Exploring a minibinder for cytochrome b-c1 complex subunit 7

The target is cytochrome b-c1 complex subunit 7, a small component of mitochondrial respiratory complex III.

Target sequence: LAFSEPAYLAVSATSRLLEGFRKWYYNAAGFNKLEGLMRDDTMYEDADVKEALKRIPENVYNDRMFRIKRALDLSLKHQILPKEQWTKYEEDVPYLGPYLKEVIREKKEREEWERKY

The site is mostly helical and mixes hydrophobic and charged side chains. Facing it is a 93-residue minibinder with three helices.

Starting binder: SEEEEAEEEAALRELRKMLELMRNHLREMRFRQRHGLLRMSPREKRRAKRFLRRTRRGLRILRRLYPDSRRIQRQFDRAEEVLDEKEEVVDEA

Backbone model:
């Protein structure tokens, strides 16, 4: 690492230890085996998530189902995707989160109204 | 001081990244568990628990670098809570 940033150097001594630990954890935990999934694919389907799933576009839902079926098949076979097929960070779009946020907001508004009356 | 605040913020950024990573891993484990695909032999359970112990030890060593930051200590507490949940999942596997 270059030592050209004074504030970074003063800050980085202990934070580099944290970064190294994070990288160790990443490699030791084996996350690479599921890189075909997007983060929102594995949300637990409580009532709010189920409602959010009803609201997403059909093509987004179908793509989600494909990714989940593929990941479960790989898990059953103890295999992972080739590296070129791993989900890139930039492609991991939070497709369900915004809908879930709206579902939760609507639920809080309903509960507030019910408390008043 | 400014230097201490900058160190605190840099540490918090790294801890948030670490916590996100640990939570994503727990979420993946639970996803497989729900589908009946998280099954471990006794050897696999021993290996997984050894990994959790190493992780917990590392967290406890690293938190000593920041003894005076309650914000940082809270993040380490949250990370240990995630490890507790992961151990429960391993026990049930």
């Amino acid at each position: 690492l270059a030592f050209s940033e004074p504030a970074y150097l003063a800050v980085s001594a202990t934070s580099r230890l944290l970064e190294g630990f994070r990288k160790w954890y990443y490699n030791a935990a084996g996350f690479n085996k599921l890189e075909g999934l997007m983060r929102d694919d594995t949300m637990y389907e409580d009532a709010d998530v189920k409602e959010a799933l009803k609201r997403i576009p059909e093509n987004v839902y179908n793509d989600r189902m494909f990714r989940i079926k593929r990941a479960l098949d790989l898990s059953l076979k103890h295999q992972i995707l080739p590296k070129e097929q791993w989900t890139k960070y930039e492609e991991d779009v939070p497709y369900l989160g915004p809908y879930l946020k709206e579902v939760i907001r609507e639920k809080k508004e309903r509960e507030e109204w019910e408390r008043k009356y | 001081s400014e230097e201490e605040e900058a160190e605190e913020e840099a540490a918090l950024r790294e801890l948030r990244k670490m916590l996100e990573l640990m939570r994503n891993h727990l979420r993946e484990m639970r996803f497989r568990q729900r589908h009946g695909l998280l099954r471990m032999s006794p050897r696999e359970k021993r290996r997984a628990k050894r990994f959790l112990r190493r992780t917990r030890r590392g967290l406890r060593i690293l938190r000593r670098l920041y003894p005076d930051s309650r914000r940082i200590q809270r993040q380490f507490d949250r990370a240990e809570e995630v490890l507790d949940e992961k151990e429960e999942v391993v026990d049930e596997a």

On the target, the site includes a stretch carrying L18, F21, R22 and Y25, a region running from F31 to Y44, and a patch around I68, L72 and L76. The structures and effects are all computed, with each verdict coming from a predicted interface rather than a laboratory measurement. Each mutant is built on and compared with the template, the best design so far. Below, residues belong to the binder unless marked as the target's.

1. What does E28D do in helix 1? Prediction: the mutant ranks about level with the starting template. Glutamate rests against target F31, while the shorter aspartate keeps the charge and meets target N32 instead. M29 picks up target F31, which may offset the change.

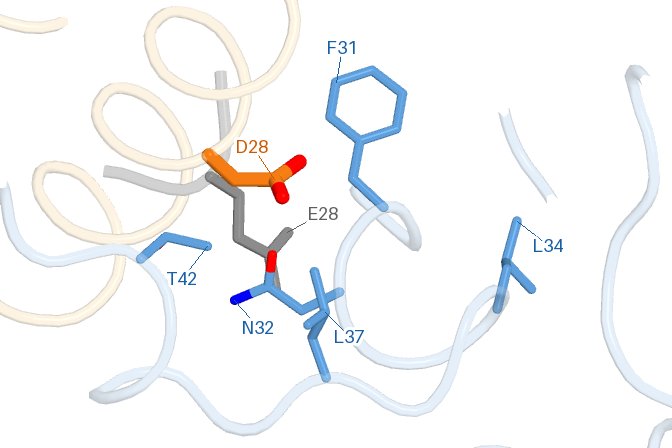
E28D beside target F31, N32 and T42, with the old side chain gray, the new one orange and target residues blue. Only one of the repeated predictions is pictured each time, with dashes for its possible hydrogen bonds; some don't hold up in repeat predictions, and the text doesn't count them.

2. How does R34F, further along helix 1, fare? Prediction: the modelled interaction is essentially unchanged. Arginine hydrogen-bonds to the backbone of target T42 and lies against target Y44. Phenylalanine finds no lasting partner, so those contacts appear dispensable.

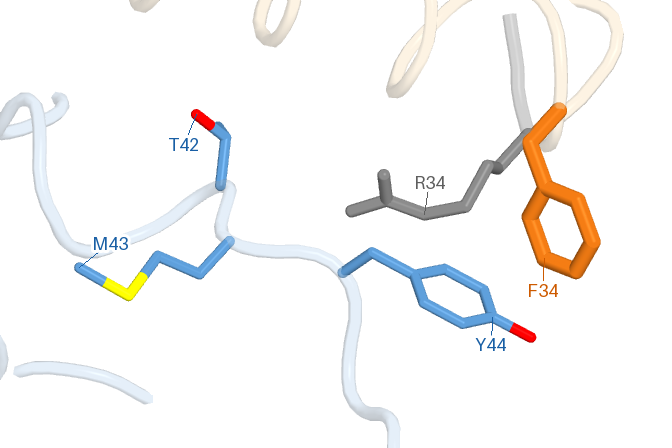
R34F with target T42, M43 and Y44.

3. What happens with E14S/K86Y, in helices 1 and 3? Prediction: the mutant ranks lower. In the template, E14 forms a salt bridge with target R22 and touches target L18 and E19, while K86 hydrogen-bonds to target Y25. The mutant cannot be placed reliably on the target, so its contacts are unknown. Removing the salt bridge is a plausible cost, but either edit could be responsible.

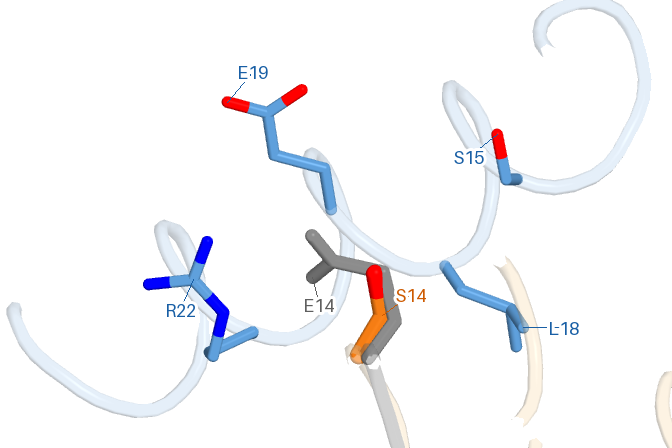
E14S laid onto the template's pose, near target L18, E19 and R22.

4. Does L65I in helix 2 make a difference? Prediction: computed affinity holds steady. Leucine sits against target T14, and isoleucine, which branches closer to the backbone, only grazes target T14 and L17. Close packing at this end of the site seems to matter little.

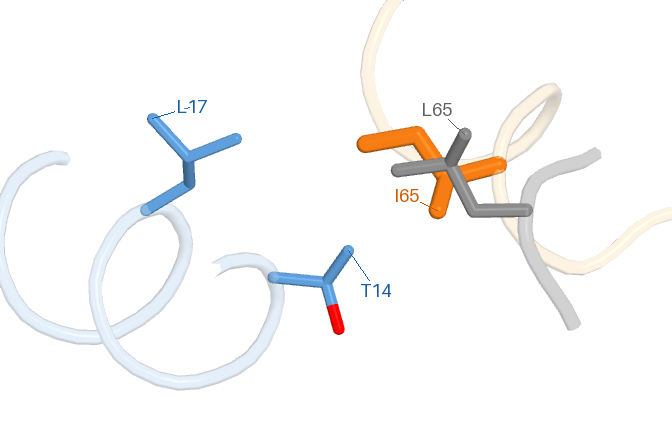
L65I next to target T14 and L17.

5. What about M18I, in the middle of helix 1? Prediction: computed affinity rises, and the mutant becomes the template. Methionine lies across target F21, R22 and Y25, whereas isoleucine covers target L18, F21 and R22. Nearby, H25 gains packing against target Y25 and G30, and R27 hydrogen-bonds to the backbone of target R39. A less flexible, branched side chain may seat the helix better on this largely hydrophobic surface.

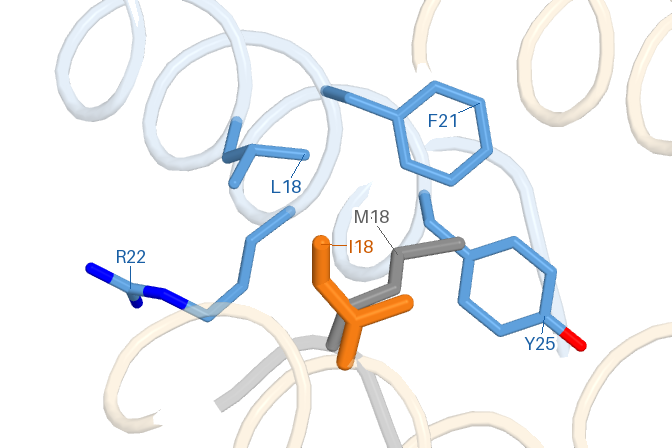
M18I among target L18, F21, R22 and Y25.

6. What comes of A11V, earlier in the same helix? Prediction: the ranking hardly moves. Alanine skims target S15 and L18, and the larger valine makes fuller contact with target L18. Meanwhile E7 loses its hydrogen bond to target T14, so the gains and losses may cancel.

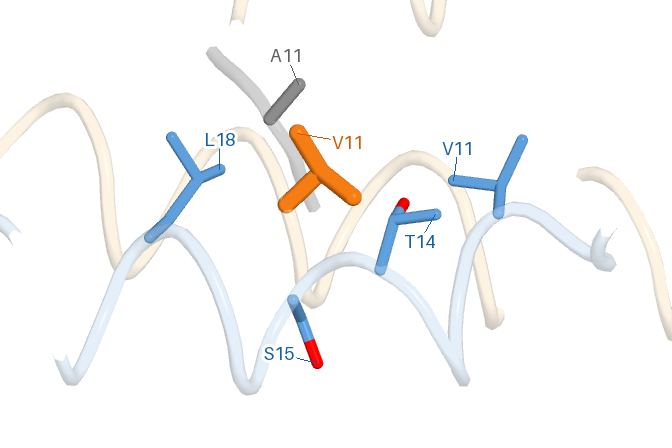
A11V facing target V11, T14, S15 and L18.

7. How does the design respond to R32D/K86W? Prediction: the modelled interaction gets much weaker. R32 in helix 1 gives up a salt bridge with target E35, K86 gives up its hydrogen bond to target Y25, and neither replacement keeps hold of the target. E28 also loses its bond to the backbone of target F31. An acid replacing the partner of a target glutamate is a likely problem, though the bulky tryptophan may contribute.

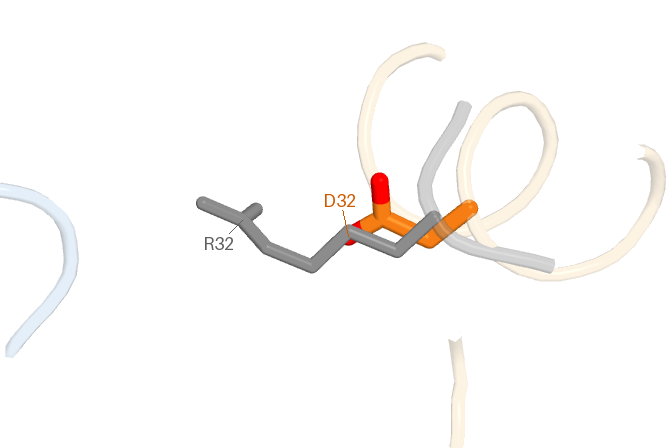
R32D with the old binder laid onto the new pose and no target residue close enough to draw.

8. What is the effect of K17R in helix 1? Prediction: there is no appreciable change in rank. Lysine and arginine both lean against target R22, placing positive charge beside positive charge. The swap preserves the packing and any repulsion alike.

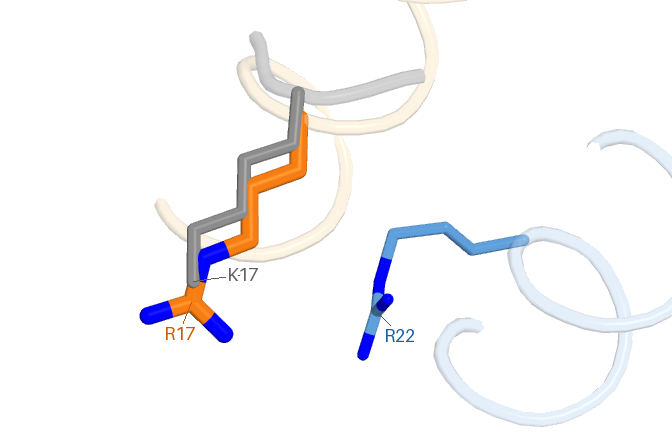
K17R alongside target R22.

9. Where does R27Y/F31Y, a pair of helix 1 edits, land? Prediction: it ranks below the template. Y27 keeps arginine's contact with target T42 and M43 and adds target Y44, but loses the hydrogen bond to the backbone of target R39. F31 spans target T42, I68 and L72, of which Y31 retains only the last. A hydroxyl may suit that greasy patch poorly, although this pair does not separate the edits.

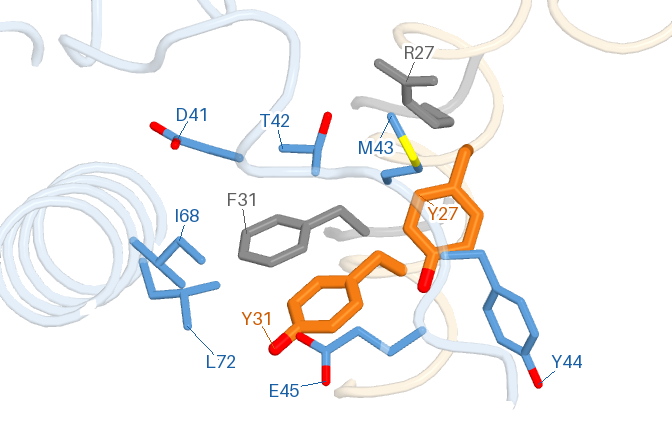
R27Y/F31Y with target T42, M43, Y44, I68 and L72.

10. Does E3V, near the binder's N terminus, matter? Prediction: modelled binding stays about the same. Glutamate only brushes target P6, and valine has no persistent contact, as fits a position on the fringe of the interface.

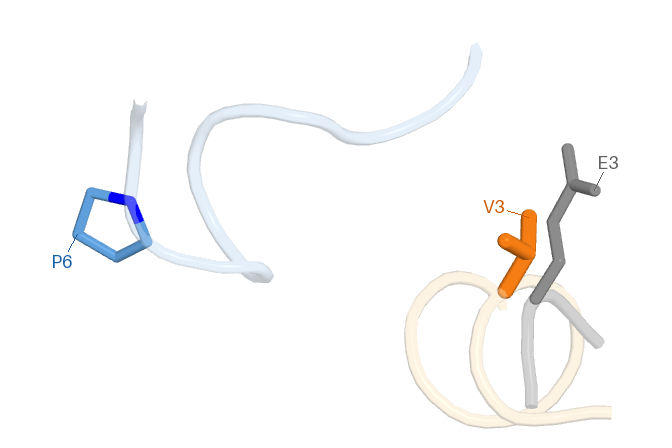
E3V near target P6.

11. How does L21I in helix 1 compare? Prediction: it roughly ties with the template. Both isomers nestle against target R22, Y25 and Y26. Isoleucine also reaches target Y89, while H25 loses its packing against target Y25. Either hydrophobic shape seems acceptable, and leucine stays.

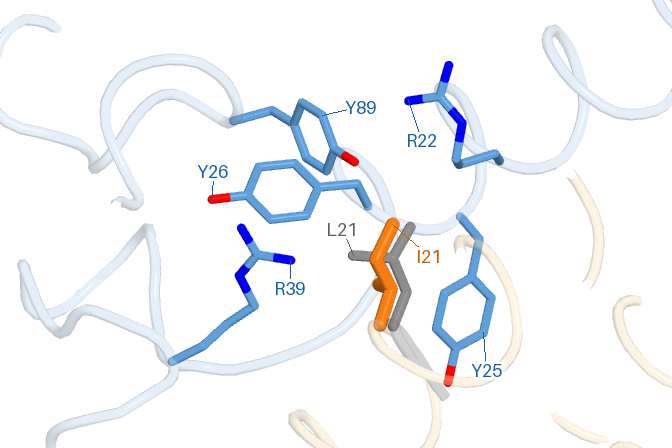
L21I among target R22, Y25, Y26 and Y89.

12. And L21Q/F31Y? Prediction: the pair is expected to diminish binding. Glutamine keeps leucine's neighbours, target R22, Y25 and Y26, but brings a polar amide to them. Y31 holds target T42 and lets go of target I68 and L72, and H35 also parts from target L72. Tyrosine again covers less of the patch than phenylalanine, though the glutamine could share the blame.

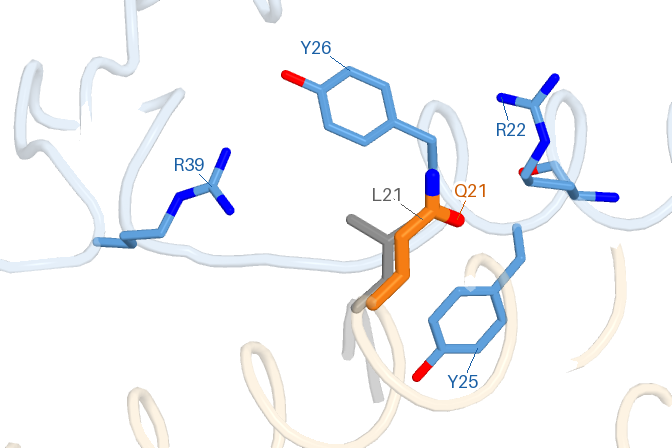
L21Q with target R22, Y25, Y26 and R39.

13. What does F31L do alone? Prediction: computed affinity falls. Where the phenyl ring bridges target T42, I68 and L72, leucine makes only glancing contact with target T42. This single edit suggests that hydrophobicity is not enough here, and that the ring's reach and broad face matter.

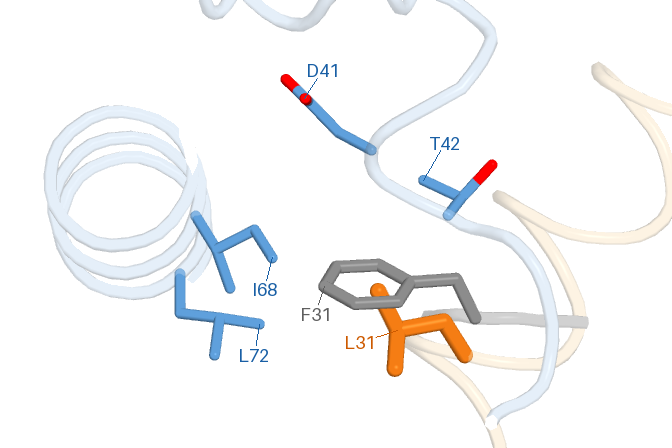
F31L opposite target T42, I68 and L72.

14. What follows from L37V, in the loop after helix 1? Prediction: the modelled interaction gets stronger, and the edit joins M18I in the template. Leucine touches target L72, S75 and L76, while valine keeps just target S75 and L76. Elsewhere, E28 trades packing against target F31 for a hydrogen bond to target N32. A compact loop residue may let the neighbouring helix settle, but the contacts offer no clear explanation.

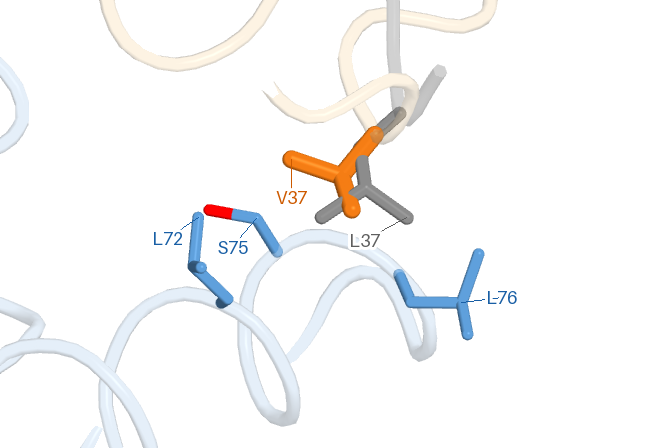
L37V beside target L72, S75 and L76.

15. How does M22V/K86I, in helices 1 and 3, turn out? Prediction: the mutant ranks higher, and both edits are carried forward. Valine maintains methionine's contact with target Y25, while isoleucine drops lysine's hydrogen bond and scarcely reaches that ring. E20 gains a salt bridge with target R39, and F76 meets target L18. The branched residues may help the helices fit against the target, but neither can be credited alone.

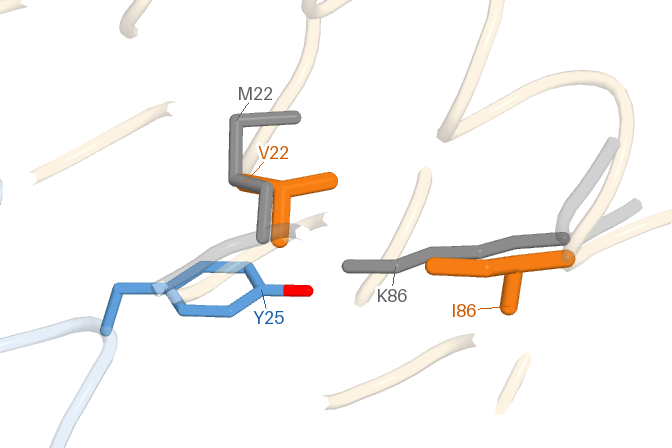
M22V/K86I around target Y25.

16. What results from E28L/H35V in helix 1? Prediction: computed affinity falls sharply. Leucine touches target F31 and N32, but its side chain cannot make glutamate's hydrogen bond to the backbone of target F31. Valine largely withdraws from target L72, where histidine rested. F31 also loses target I68, and R32 its bond to target N32. Lost polarity at 28, lost reach at 35, or both could explain the drop.

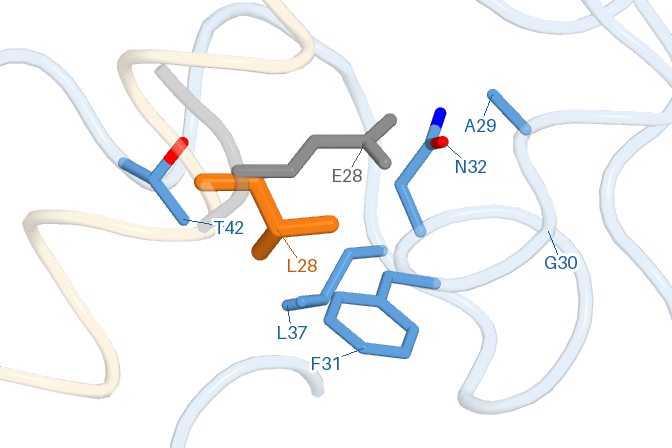
E28L near target G30, F31 and N32.

17. What about E28H by itself? Prediction: it ranks much like the template, which keeps E28. Histidine preserves the hydrogen bond to the backbone of target F31 and adds one to target E35. Taken with E28D, this suggests that the position accepts several polar side chains and does not require a negative charge.

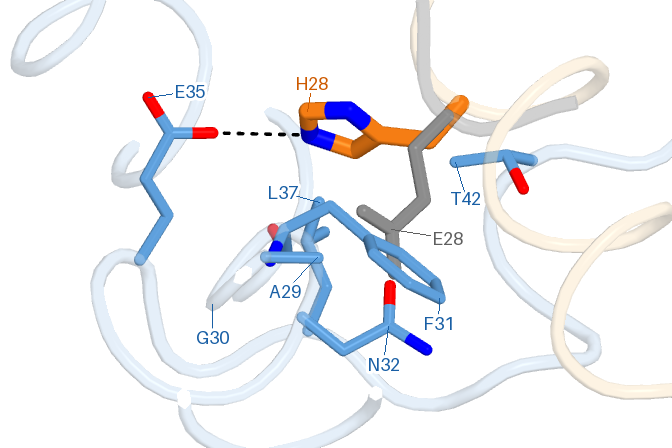
E28H with target F31, N32 and E35.

18. How does F31Q/V37Y affect the complex? Prediction: the mutant ranks far lower. The binder shifts, with glutamine making none of phenylalanine's contacts and tyrosine meeting target G97 and L100 in place of valine's partners, target S75 and L76. The salt bridge from E20 to target R39 disappears too. Removing the ring at 31 probably hurts, as in F31L, and extra bulk in the loop may add to it.

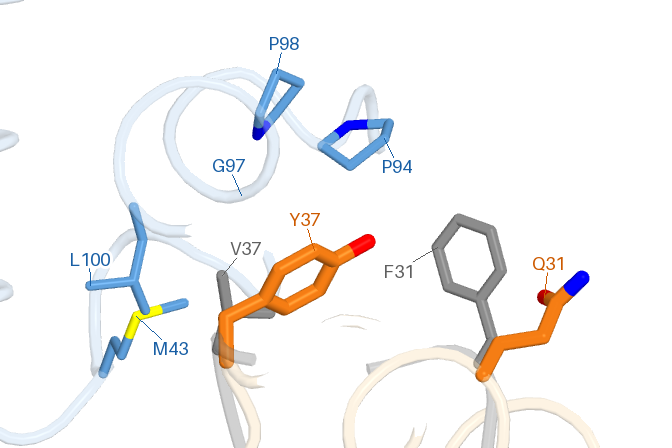
F31Q/V37Y with the old binder laid onto the new pose, showing target M43, G97 and L100.

19. What does E14W do in helix 1? Prediction: it is expected to diminish binding greatly. Glutamate's salt bridge with target R22 is gone, and tryptophan instead lies against target V11 and T14 and hydrogen-bonds to target S15. The binder moves, separating E20 from target R39 and R27 from target T42. The charge pair may help hold the helix in register, which would also fit E14S/K86Y.

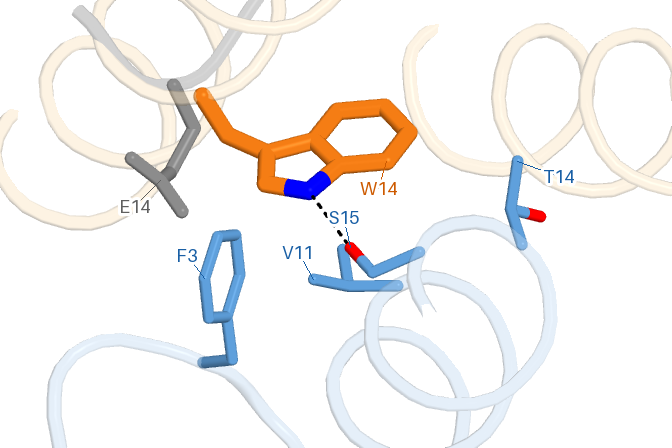
E14W with the old binder laid onto the new pose, showing target V11, T14 and S15.

The best design overall is M18I/M22V/L37V/K86I. It ranks far above the start, and its interface is predicted with confidence.

Final binder: SEEEEAEEEAALRELRKILELVRNHLREMRFRQRHGVLRMSPREKRRAKRFLRRTRRGLRILRRLYPDSRRIQRQFDRAEEVLDEIEEVVDEA

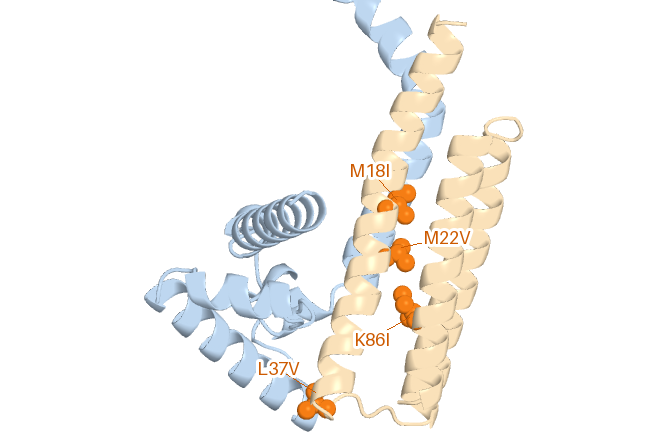
The final complex, with the target pale blue, the binder pale orange and side chains that differ from the start as orange spheres.

So what does this target want from a binder? The predictions favor an interface carried mainly by helix 1, with glutamate at 14 to pair with target R22 and phenylalanine at 31 to span target T42, I68 and L72. They prefer compact, branched hydrophobic residues at 18, against target L18 and F21, and at 37, against target S75 and L76. V22 and I86, near target Y25, are favored as a pair.

Position 21 accepts leucine or isoleucine, and position 28 accepts polar residues near target F31 and N32. R32 and H35 look worth keeping, though the evidence comes only from paired edits. In the model, H25 hydrogen-bonds to target Y25, while F51, L59 and L62 of helix 2 cover the surface around target F21 and W24, but these positions are untested.

The predictions argue most directly against tryptophan at 14 and leucine at 31. Paired edits also cast doubt on serine at 14, tyrosine or glutamine at 31, aspartate at 32, leucine at 28, and large aromatics at 37 or 86. Edits at 3, 11, 17, 34 and 65 make little difference, and an added contact does not by itself mean stronger predicted binding.